User: The target is an acyl-CoA thioesterase from bacteria, an enzyme that cleaves the thioester bond of acyl-CoA molecules. What are the two starting sequences?

Model: The target chain is: MGEERLRGDYPVVRTIGTRWEDEDVYGHVNNVKYYSYFDTAVNGYLLDATGIDIRRLNAYGIVAETGCRFLRELRFPLPVEAGLAVTKLGRSSVVYEIGLFQGGSSEPAAVGKFVHVYVRGADRAVTPVPEPIRSVLEPLTR
The starting binder, a 70-residue miniprotein, is: SDRYVYQLGGERVTVEPEPYPGASPDPDSPEPQWVFRAVLPPRLFADVLDEIDALMERYGRRAEVILRFR

Computed backbone of the complex, before any changes:
């Protein structure tokens, strides 16, 4: 068995439409778009689950690190299914794992790591994860 | 081992490809073969990814890419 989490192991799955422009000249989704899918999955979940405009909070999640294991290629026009889990919910940081899936596969095409560190807008001092955000992330911890 | 140094937007960014730990010799394995790491300011994200994508064409597209922002 591979070491990757299967689609069914993610507590949340979000669908992201692919666009013709996402493919590079080699006929596959450009690697840079995988990171866009991670960012969209994380922030889309936060907006939907909190029900608030998280952009208006006094604390901001900045991306401290992102990574991607590229396993299989993604293609337009199939949508991408983004499985989302939280592998660490710290005081001021959140580590997400995002699995990207297509075509009904239970095995990921890519596995992303996405790290938010929360900072205060005024001076960028590290600050706790805001409570509305923490509350919607706790059920995703794996 | 190979070491690639890029001058991008007034910054020096280094990438050193490393074999992925425990990479399978099986050509049909879905596991990555290489790891690419970079430390970069966020504004260079797209530029650095373009350079790493070019390296992946040489080393293999099944890879892990890790970017830490400074």
């Amino acid at each position: 068995m591979g070491e990757e989490r299967l689609r069914g192991d993610y507590p949340v799955v979000r669908t992201i439409g692919t666009r013709w422009e996402d493919e590079d000249v080699y006929g596959h989704v450009n690697n840079v778009k995988y990171y866009s899918y991670f960012d969209t999955a994380v922030n889309g979940y936060l907006l939907d689950a909190t029900g608030i405009d998280i952009r208006r909070l006094n604390a901001y999640g900045i991306v401290a690190e992102t990574g991607c294991r590229f396993l299989r290629e993604l293609r337009f026009p199939l949508p991408v299914e983004a499985g989302l889990a939280v592998t660490k919910l710290g005081r001021s940081s959140v580590v997400y794992e995002i699995g990207l899936f297509q075509g009904g596969s239970s095995e990921p095409a890519a596995v992303g790591k996405f790290v938010h560190v929360y900072v205060r807008g005024a001076d960028r001092a590290v600050t706790p994860v805001p409570e509305p955000i923490r509350s919607v992330l706790e059920p995703l911890t794996r | 081992s190979d070491r690639y140094v890029y001058q991008l937007g007034g910054e020096r960014v280094t990438v050193e490809p490393e074999p992925y730990p425990g990479a399978s010799p099986d050509p049909d394995s879905p596991e990555p073969q290489w790891v690419f790491r970079a430390v970069l300011p966020p504004r260079l994200f797209a530029d650095v990814l373009d350079e790493i994508d070019a390296l992946m064409e040489r080393y293999g597209r099944r890879a892990e890419v890790i970017l830490r922002f400074r």

User: Where does the binder sit?

Model: In the model, it sits on the target's strand from Val63 to Phe70, the nearby helix residues Asn31, Val32 and Tyr35, and the loop residues Leu71 and Glu73. The binder's last strand pairs with the target strand through backbone hydrogen bonds from Ala63, Val65, Leu67 and Phe69, while its helix, including Phe45, Leu49, Asp53 and Met56, covers the target's helix and Phe70. The structures, and the direction of every binding change discussed here, are computed predictions that no measurement has confirmed.

User: Explain what Asp2Glu/Pro30Gly/Phe45Gln is predicted to do to binding. Asp2 and Pro30 are in loops, Phe45 on the helix.

Model: It is predicted to impair binding, so the parent stays. In the parent, Phe45 packs against the target's Tyr35, Pro30 only grazes Leu71, and Asp2 has no steady contact. The variant gives no reliable docked structure, so its new contacts can't be read. Polar Gln45 probably suits an aromatic neighbor less well than Phe does, though the three mutations aren't separated.

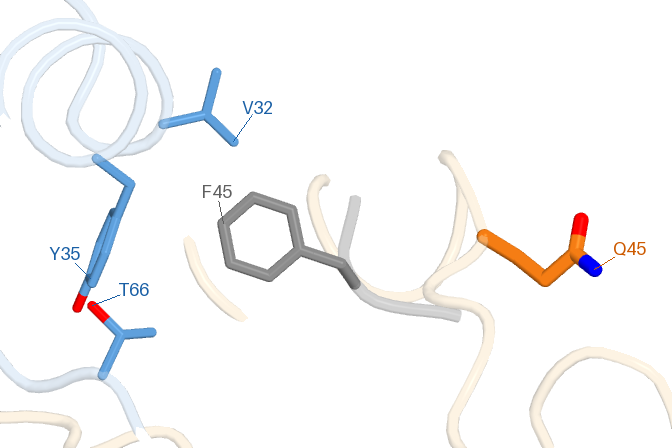
Close-up of Phe45Gln laid onto the earlier design's pose, with the old side chain in gray, the new one in orange and the target's Val32, Tyr35 and Thr66 in blue. Throughout, dashed lines are the polar contacts of just the one model drawn; the text counts only contacts that most of the models share.

User: Is the predicted effect of Phe45Glu/Glu64Ala on affinity positive, negative or null? Glu64 is on the last strand.

Model: Negative, and strongly so by prediction; the parent is kept. Phe45 packs on the target's Tyr35, and Glu64 forms a salt bridge with its Arg69. The model finds no dependable placement for the variant. A likely reason is charge: one mutation puts a negative group where a nonpolar ring was, and the other removes the partner of Arg69. Their shares can't be told apart.

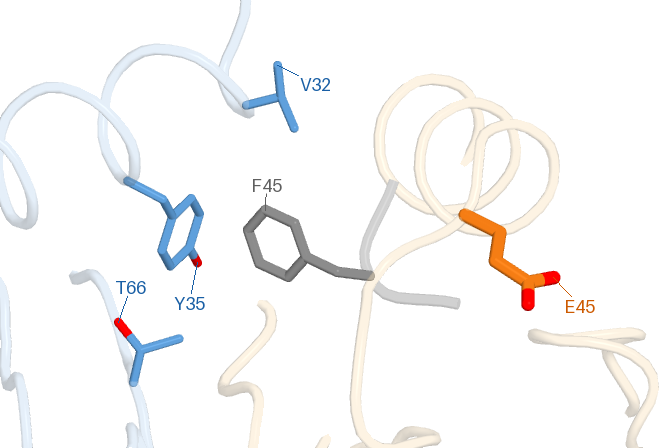
Close-up of Phe45Glu laid onto the earlier design's pose, near the target's Val32, Tyr35 and Thr66.

User: Is the Pro32Asp/Leu49Lys/Phe69Trp variant predicted to be a weaker binder than the parent, or a stronger one?

Model: Much weaker, by prediction, and the parent stands. Pro32, in a loop, touches the target's Arg69 and Leu71; Leu49, on the helix, packs on Val32 and Tyr35; Phe69, on the strand, packs on Val63, Ala64 and Thr66. None of these contacts can be traced in the variant, whose docking is uncertain. Lys49 probably brings an unwelcome charge to a largely nonpolar patch, but the larger Trp69 may matter too.

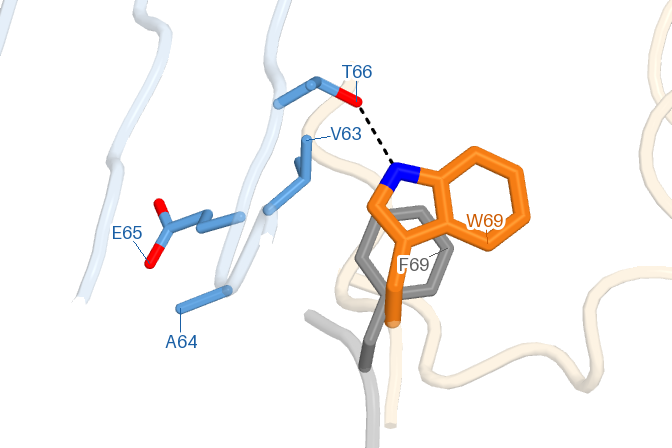
Close-up of Phe69Trp beside the target's Val63, Ala64, Glu65 and Thr66.

User: Is Phe45Val/Arg61Tyr likely to hurt the interaction? Arg61 is in the loop before the last strand.

Model: Yes, the prediction is a large loss, so the parent is unchanged. Phe45 packs on the target's Tyr35, and Arg61 makes a salt bridge with its Glu73. No trustworthy complex is modelled for the variant. Tyr61 has no positive charge to offer Glu73, and that probably counts against it; Val45 stays nonpolar but is smaller than Phe.

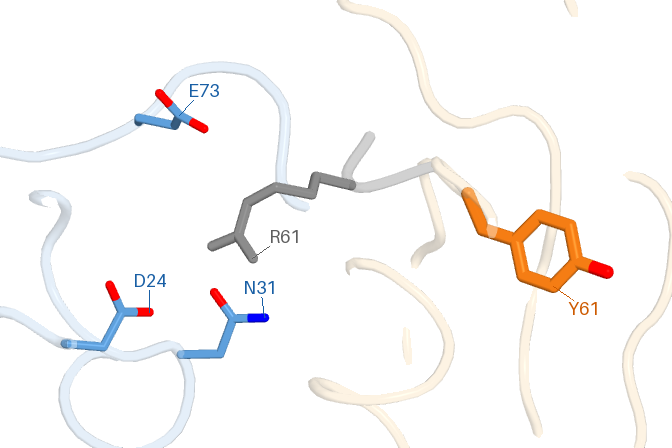
Close-up of Arg61Tyr laid onto the earlier design's pose, near the target's Asp24, Asn31 and Glu73.

User: Is Phe45Gln/Asp53Glu/Arg68Ala expected to help or hurt? Asp53 is on the helix, Arg68 on the strand.

Model: Hurt, and badly, according to the model; the parent carries on. Asp53 hydrogen-bonds to the target's Asn31, while Arg68 merely brushes Ala64 and Glu65. The variant has no well-defined binding arrangement. Glu53 keeps the charge but is longer, so it may fit less well beside Asn31. Gln45 reappears here in different company, which leaves the cause open.

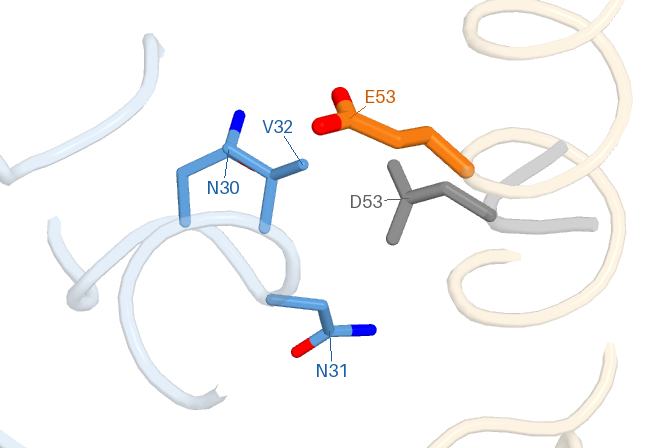
Close-up of Asp53Glu laid onto the earlier design's pose, near the target's Asn30, Asn31 and Val32.

User: If Glu31Asp/Leu49Phe/Ile66Glu were made, would the predicted binding suffer?

Model: Yes, severely, by prediction, and the parent remains. Glu31, in a loop, has no steady partner. Leu49 packs on the target's Val32 and Tyr35, and Ile66, on the strand, packs on its Glu65. The variant's pose is too uncertain to show what replaces them. Glu66 probably repels the target's Glu65, since both are negative; the effect of Phe49 can't be judged separately.

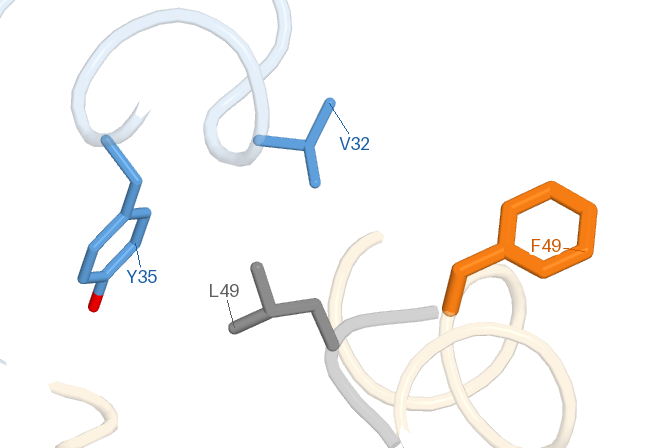
Close-up of Leu49Phe laid onto the earlier design's pose, near the target's Val32 and Tyr35.

User: Explain what Leu49Phe/Arg62Leu/Leu67Gly is predicted to do to binding.

Model: It is expected to impair binding greatly, so nothing is carried forward. Leu49 covers the target's Val32 and Tyr35, Arg62 in the loop packs on Leu71, and Leu67 on the strand both packs on Thr66 and pairs with it through the backbone. The model can't place this variant with confidence. Gly67 has no side chain to cover Thr66, a plausible part of the loss, but Phe49 and Leu62 change at the same time.

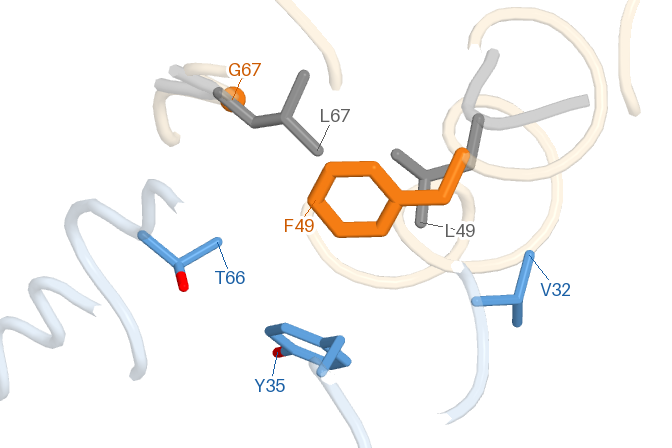
Close-up of Leu49Phe and Leu67Gly near the target's Val32, Tyr35 and Thr66.

User: Is the predicted effect of Leu49Lys/Glu57Lys/Phe69His positive, negative or null? Glu57 is on the helix.

Model: Negative, by a wide predicted margin; the parent holds. Leu49 and Phe69 are both packing residues, the first on the target's Val32 and Tyr35, the second on Val63, Ala64 and Thr66. Glu57 has no steady contact. No settled complex emerges for the variant. Both packing positions become more polar, which probably weakens the nonpolar contact, though neither is tested alone.

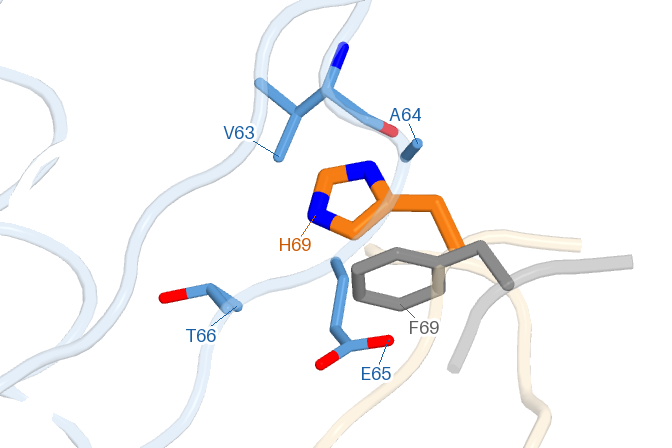
Close-up of Phe69His beside the target's Val63, Ala64, Glu65 and Thr66.

User: Is the Phe45His/Glu57Met variant predicted to be a weaker binder than the parent, or a stronger one?

Model: Weaker, by prediction, so the parent stays. Phe45 packs on the target's Tyr35, whereas Glu57 has no steady partner to lose. The variant's docked position is unreliable. His45 is still aromatic but more polar than Phe, which may explain the predicted drop; a contribution from Met57 can't be excluded.

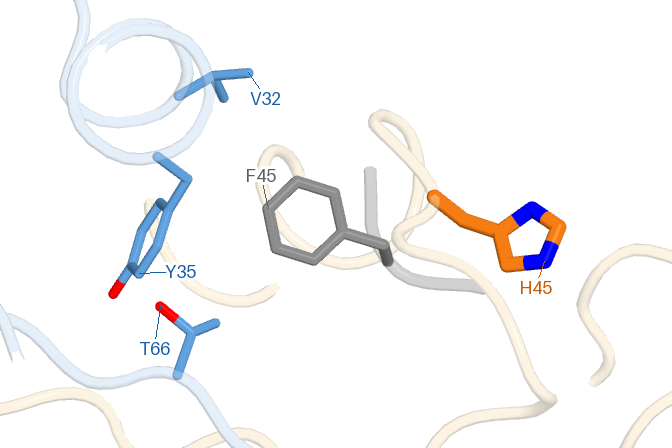
Close-up of Phe45His near the target's Val32, Tyr35 and Thr66.

User: Is Asp53Ser/Ala63Ser likely to hurt the interaction? Ala63 begins the last strand.

Model: No, it should help, by prediction, and both mutations are carried forward. The modelled contacts stay the same: Ser53 still hydrogen-bonds to the target's Asn31, and residue 63 still pairs with Phe70 through its backbone. The contacts therefore don't explain the gain. They do suggest that a small, uncharged polar side chain can serve at position 53.

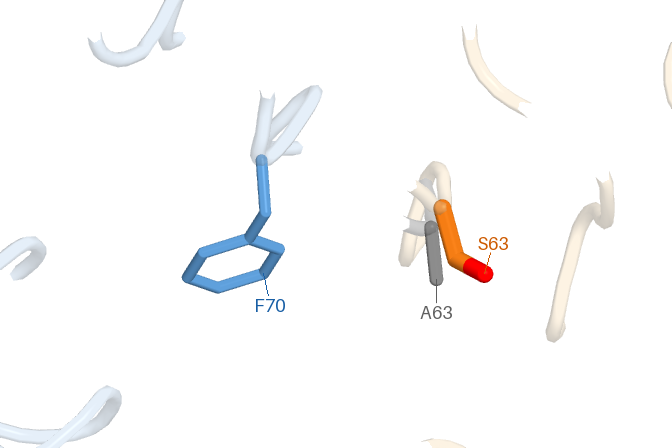
Close-up of Ala63Ser beside the target's Phe70.

User: Is Pro32Leu/Phe45Met/Leu67Met expected to help or hurt, now that the parent has Ser53 and Ser63?

Model: Help, the model suggests, and all three mutations join the parent. Leu32 keeps the packing on the target's Arg69 and Leu71, and Met45 keeps that on Tyr35. Met67 retains its backbone bond to Thr66, but its side chain now packs on Tyr35 instead. Phe69 also gains contact with Glu65, while Tyr20's packing on Arg69 and Glu64's salt bridge with it disappear. All three new side chains are nonpolar and flexible, which may let them fit this surface well.

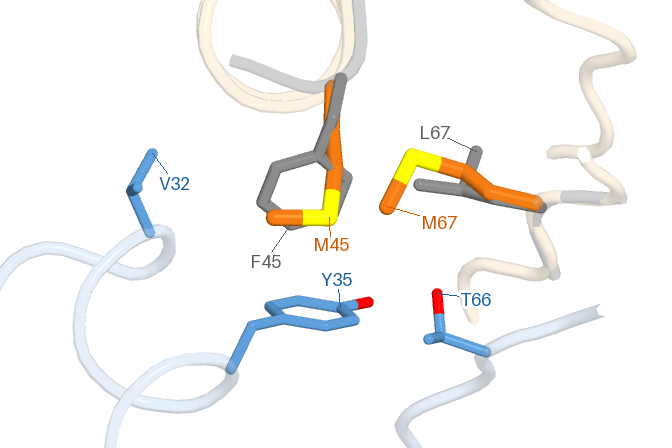
Close-up of Phe45Met and Leu67Met near the target's Val32, Tyr35 and Thr66.

User: If Ser53Gln/Arg62Glu/Glu64Gln were made, would the predicted binding suffer?

Model: Yes, heavily, by prediction, so the parent is retained. Gln53 packs on the target's Asn31 but loses the hydrogen bond. Glu62 gives up Arg62's light touch on Phe70 and Leu71. Gln64 still packs on Arg69. Elsewhere, Leu32 loses Arg69 and Leu71, and Arg61 loses its salt bridge with Glu73. Glu62's negative charge may disturb neighboring Arg61, but the three mutations can't be disentangled.

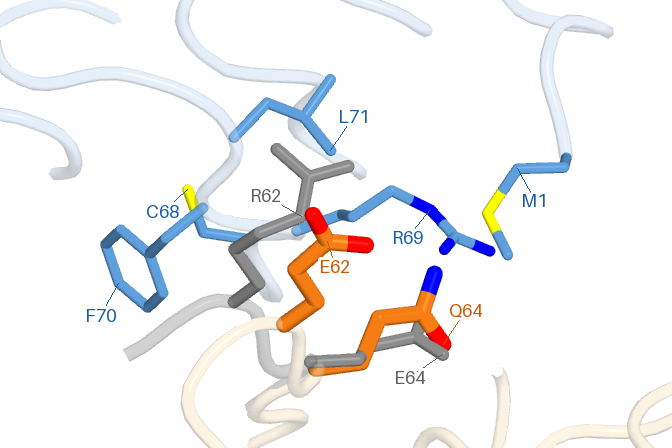
Close-up of Arg62Glu and Glu64Gln near the target's Met1, Cys68, Arg69, Phe70 and Leu71.

User: Explain what Leu32Arg/Ser63Lys is predicted to do to binding.

Model: It is predicted to impair binding, and the parent is unchanged. Arg32 loses Leu32's packing on the target's Arg69 and Leu71, while Lys63 keeps the backbone bond to Phe70. Arg61 also drops its salt bridge with Glu73. Arg62 gains one with the target's Glu4 but comes close to Arg69. Adding positive charge near Arg69 is probably unfavorable.

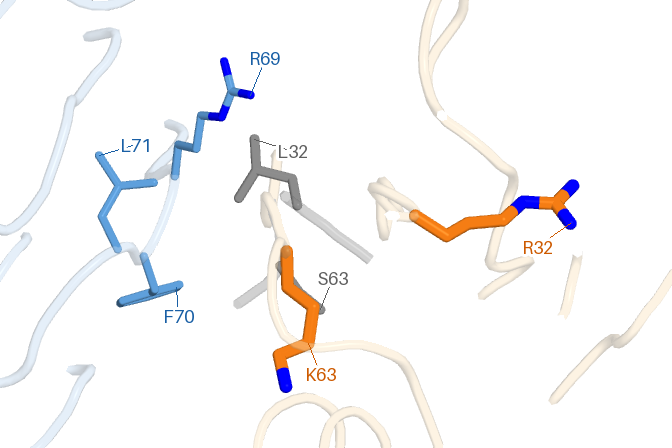
Close-up of Leu32Arg and Ser63Lys near the target's Arg69, Phe70 and Leu71.

User: Is the predicted effect of Glu31Leu/Leu49Tyr positive, negative or null?

Model: Positive, by prediction, and both mutations are carried forward. In the parent, Leu49 packs on the target's Asn31, Val32 and Tyr35; Tyr49 keeps the first two and exchanges Tyr35 for Phe70. Glu31 only grazed Met1, and Leu31 has no steady contact. Met67 loses Tyr35 and Phe69 loses Glu65. Tyr49's ring probably suits the aromatic Phe70, though Leu31's share is unknown.

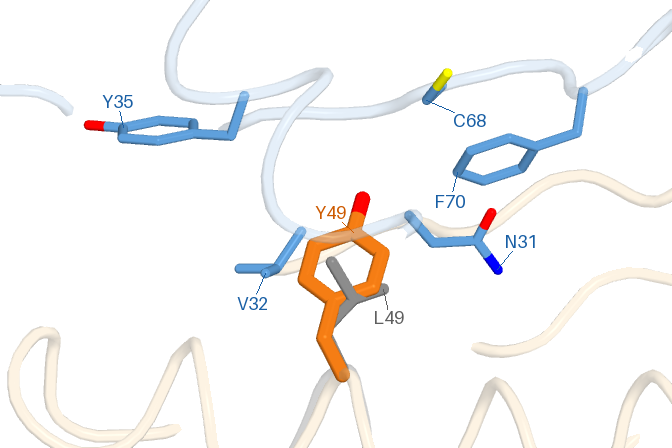
Close-up of Leu49Tyr near the target's Asn31, Val32, Tyr35, Cys68 and Phe70.

User: Is the Arg62Ser/Ile66Phe variant predicted to be a weaker binder than this new parent, or a stronger one?

Model: Far weaker, by prediction, so the parent stays. Arg62 lightly touches the target's Phe70 and Leu71, and Ile66 packs on Glu65. The variant yields no pose firm enough to interpret. Phe66 is bulkier than Ile and may fit poorly, but Ser62 is also shorter than Arg and uncharged.

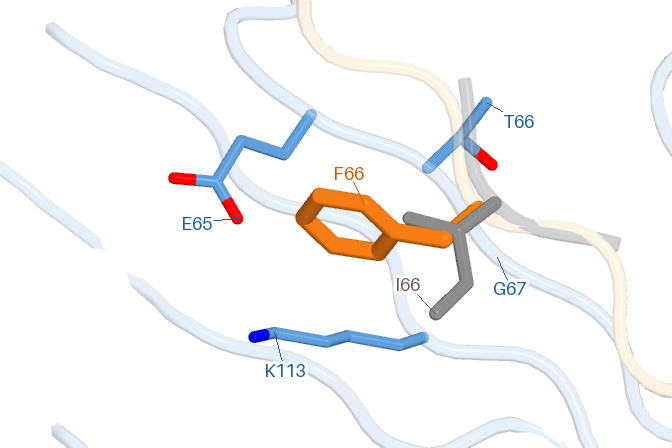
Close-up of Ile66Phe near the target's Glu65, Thr66, Gly67 and Lys113.

User: Is Arg61Ala/Arg62Asn/Ile66Phe likely to hurt the interaction?

Model: Yes, the predicted loss is large, and the parent is kept. Ala61 loses the salt bridge with the target's Glu73. Asn62 keeps the light touch on Phe70 and Leu71, and Phe66 still packs on Glu65. The missing charge pair is the clearest change and a plausible cause, though not an isolated one.

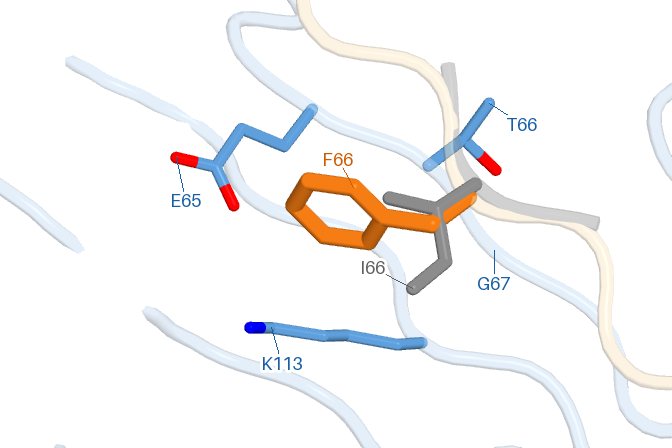
Close-up of Ile66Phe in this second combination, near the target's Glu65, Thr66, Gly67 and Lys113.

User: Which design is best overall?

Model: The parent left standing, which carries Leu31, Leu32, Met45, Tyr49, Ser53, Ser63 and Met67. It is predicted to bind far better than the starting design, in a confidently modelled complex. Its sequence is: SDRYVYQLGGERVTVEPEPYPGASPDPDSPLLQWVFRAVLPPRLMADVYDEISALMERYGRRSEVIMRFR

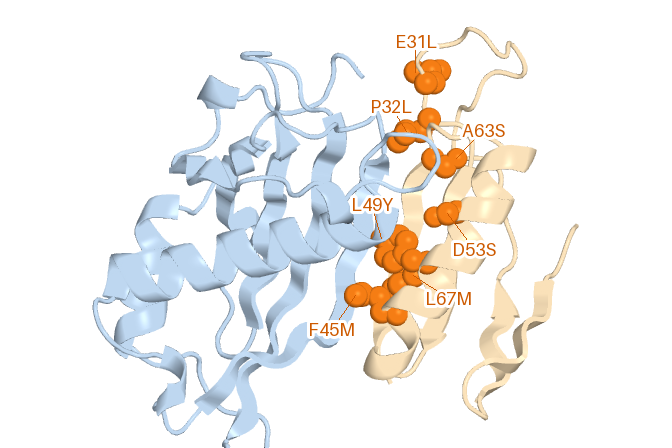
The whole final complex, with the target in pale blue, the binder in pale orange and the side chains that differ from the start as orange spheres.

User: What does this target want from a binder?

Model: The predictions favor a strand paired with the target's Ala64 to Phe70 through the backbones of residues 63, 65, 67 and 69, beside a helix with a largely nonpolar face. Position 45 favors a sizeable nonpolar side chain, Phe or Met, near the target's Tyr35; Gln, Glu and His all appear in losing variants, as does the smaller Val. Position 49 accepts Leu or Tyr, while Lys is best avoided. Phe49 remains unresolved, because its partners may have been disruptive themselves.

Position 53 suits a short polar side chain, Asp or Ser, near the target's Asn31, rather than Glu or Gln. At 32, nonpolar Pro or Leu looks safer than Asp or Arg. The binder's Arg61 is worth keeping for the target's Glu73, and its Glu64 for packing on Arg69, even though the Glu64–Arg69 salt bridge is absent from the final model. Arg62 touches little, yet every variant that replaces it is predicted to lose.

On the strand, keep Ile66 and Phe69, and prefer Leu or Met over Gly at 67. Ser or Ala works at 63, where Lys looks risky. Since every variant combines mutations, these are leanings rather than proven single effects.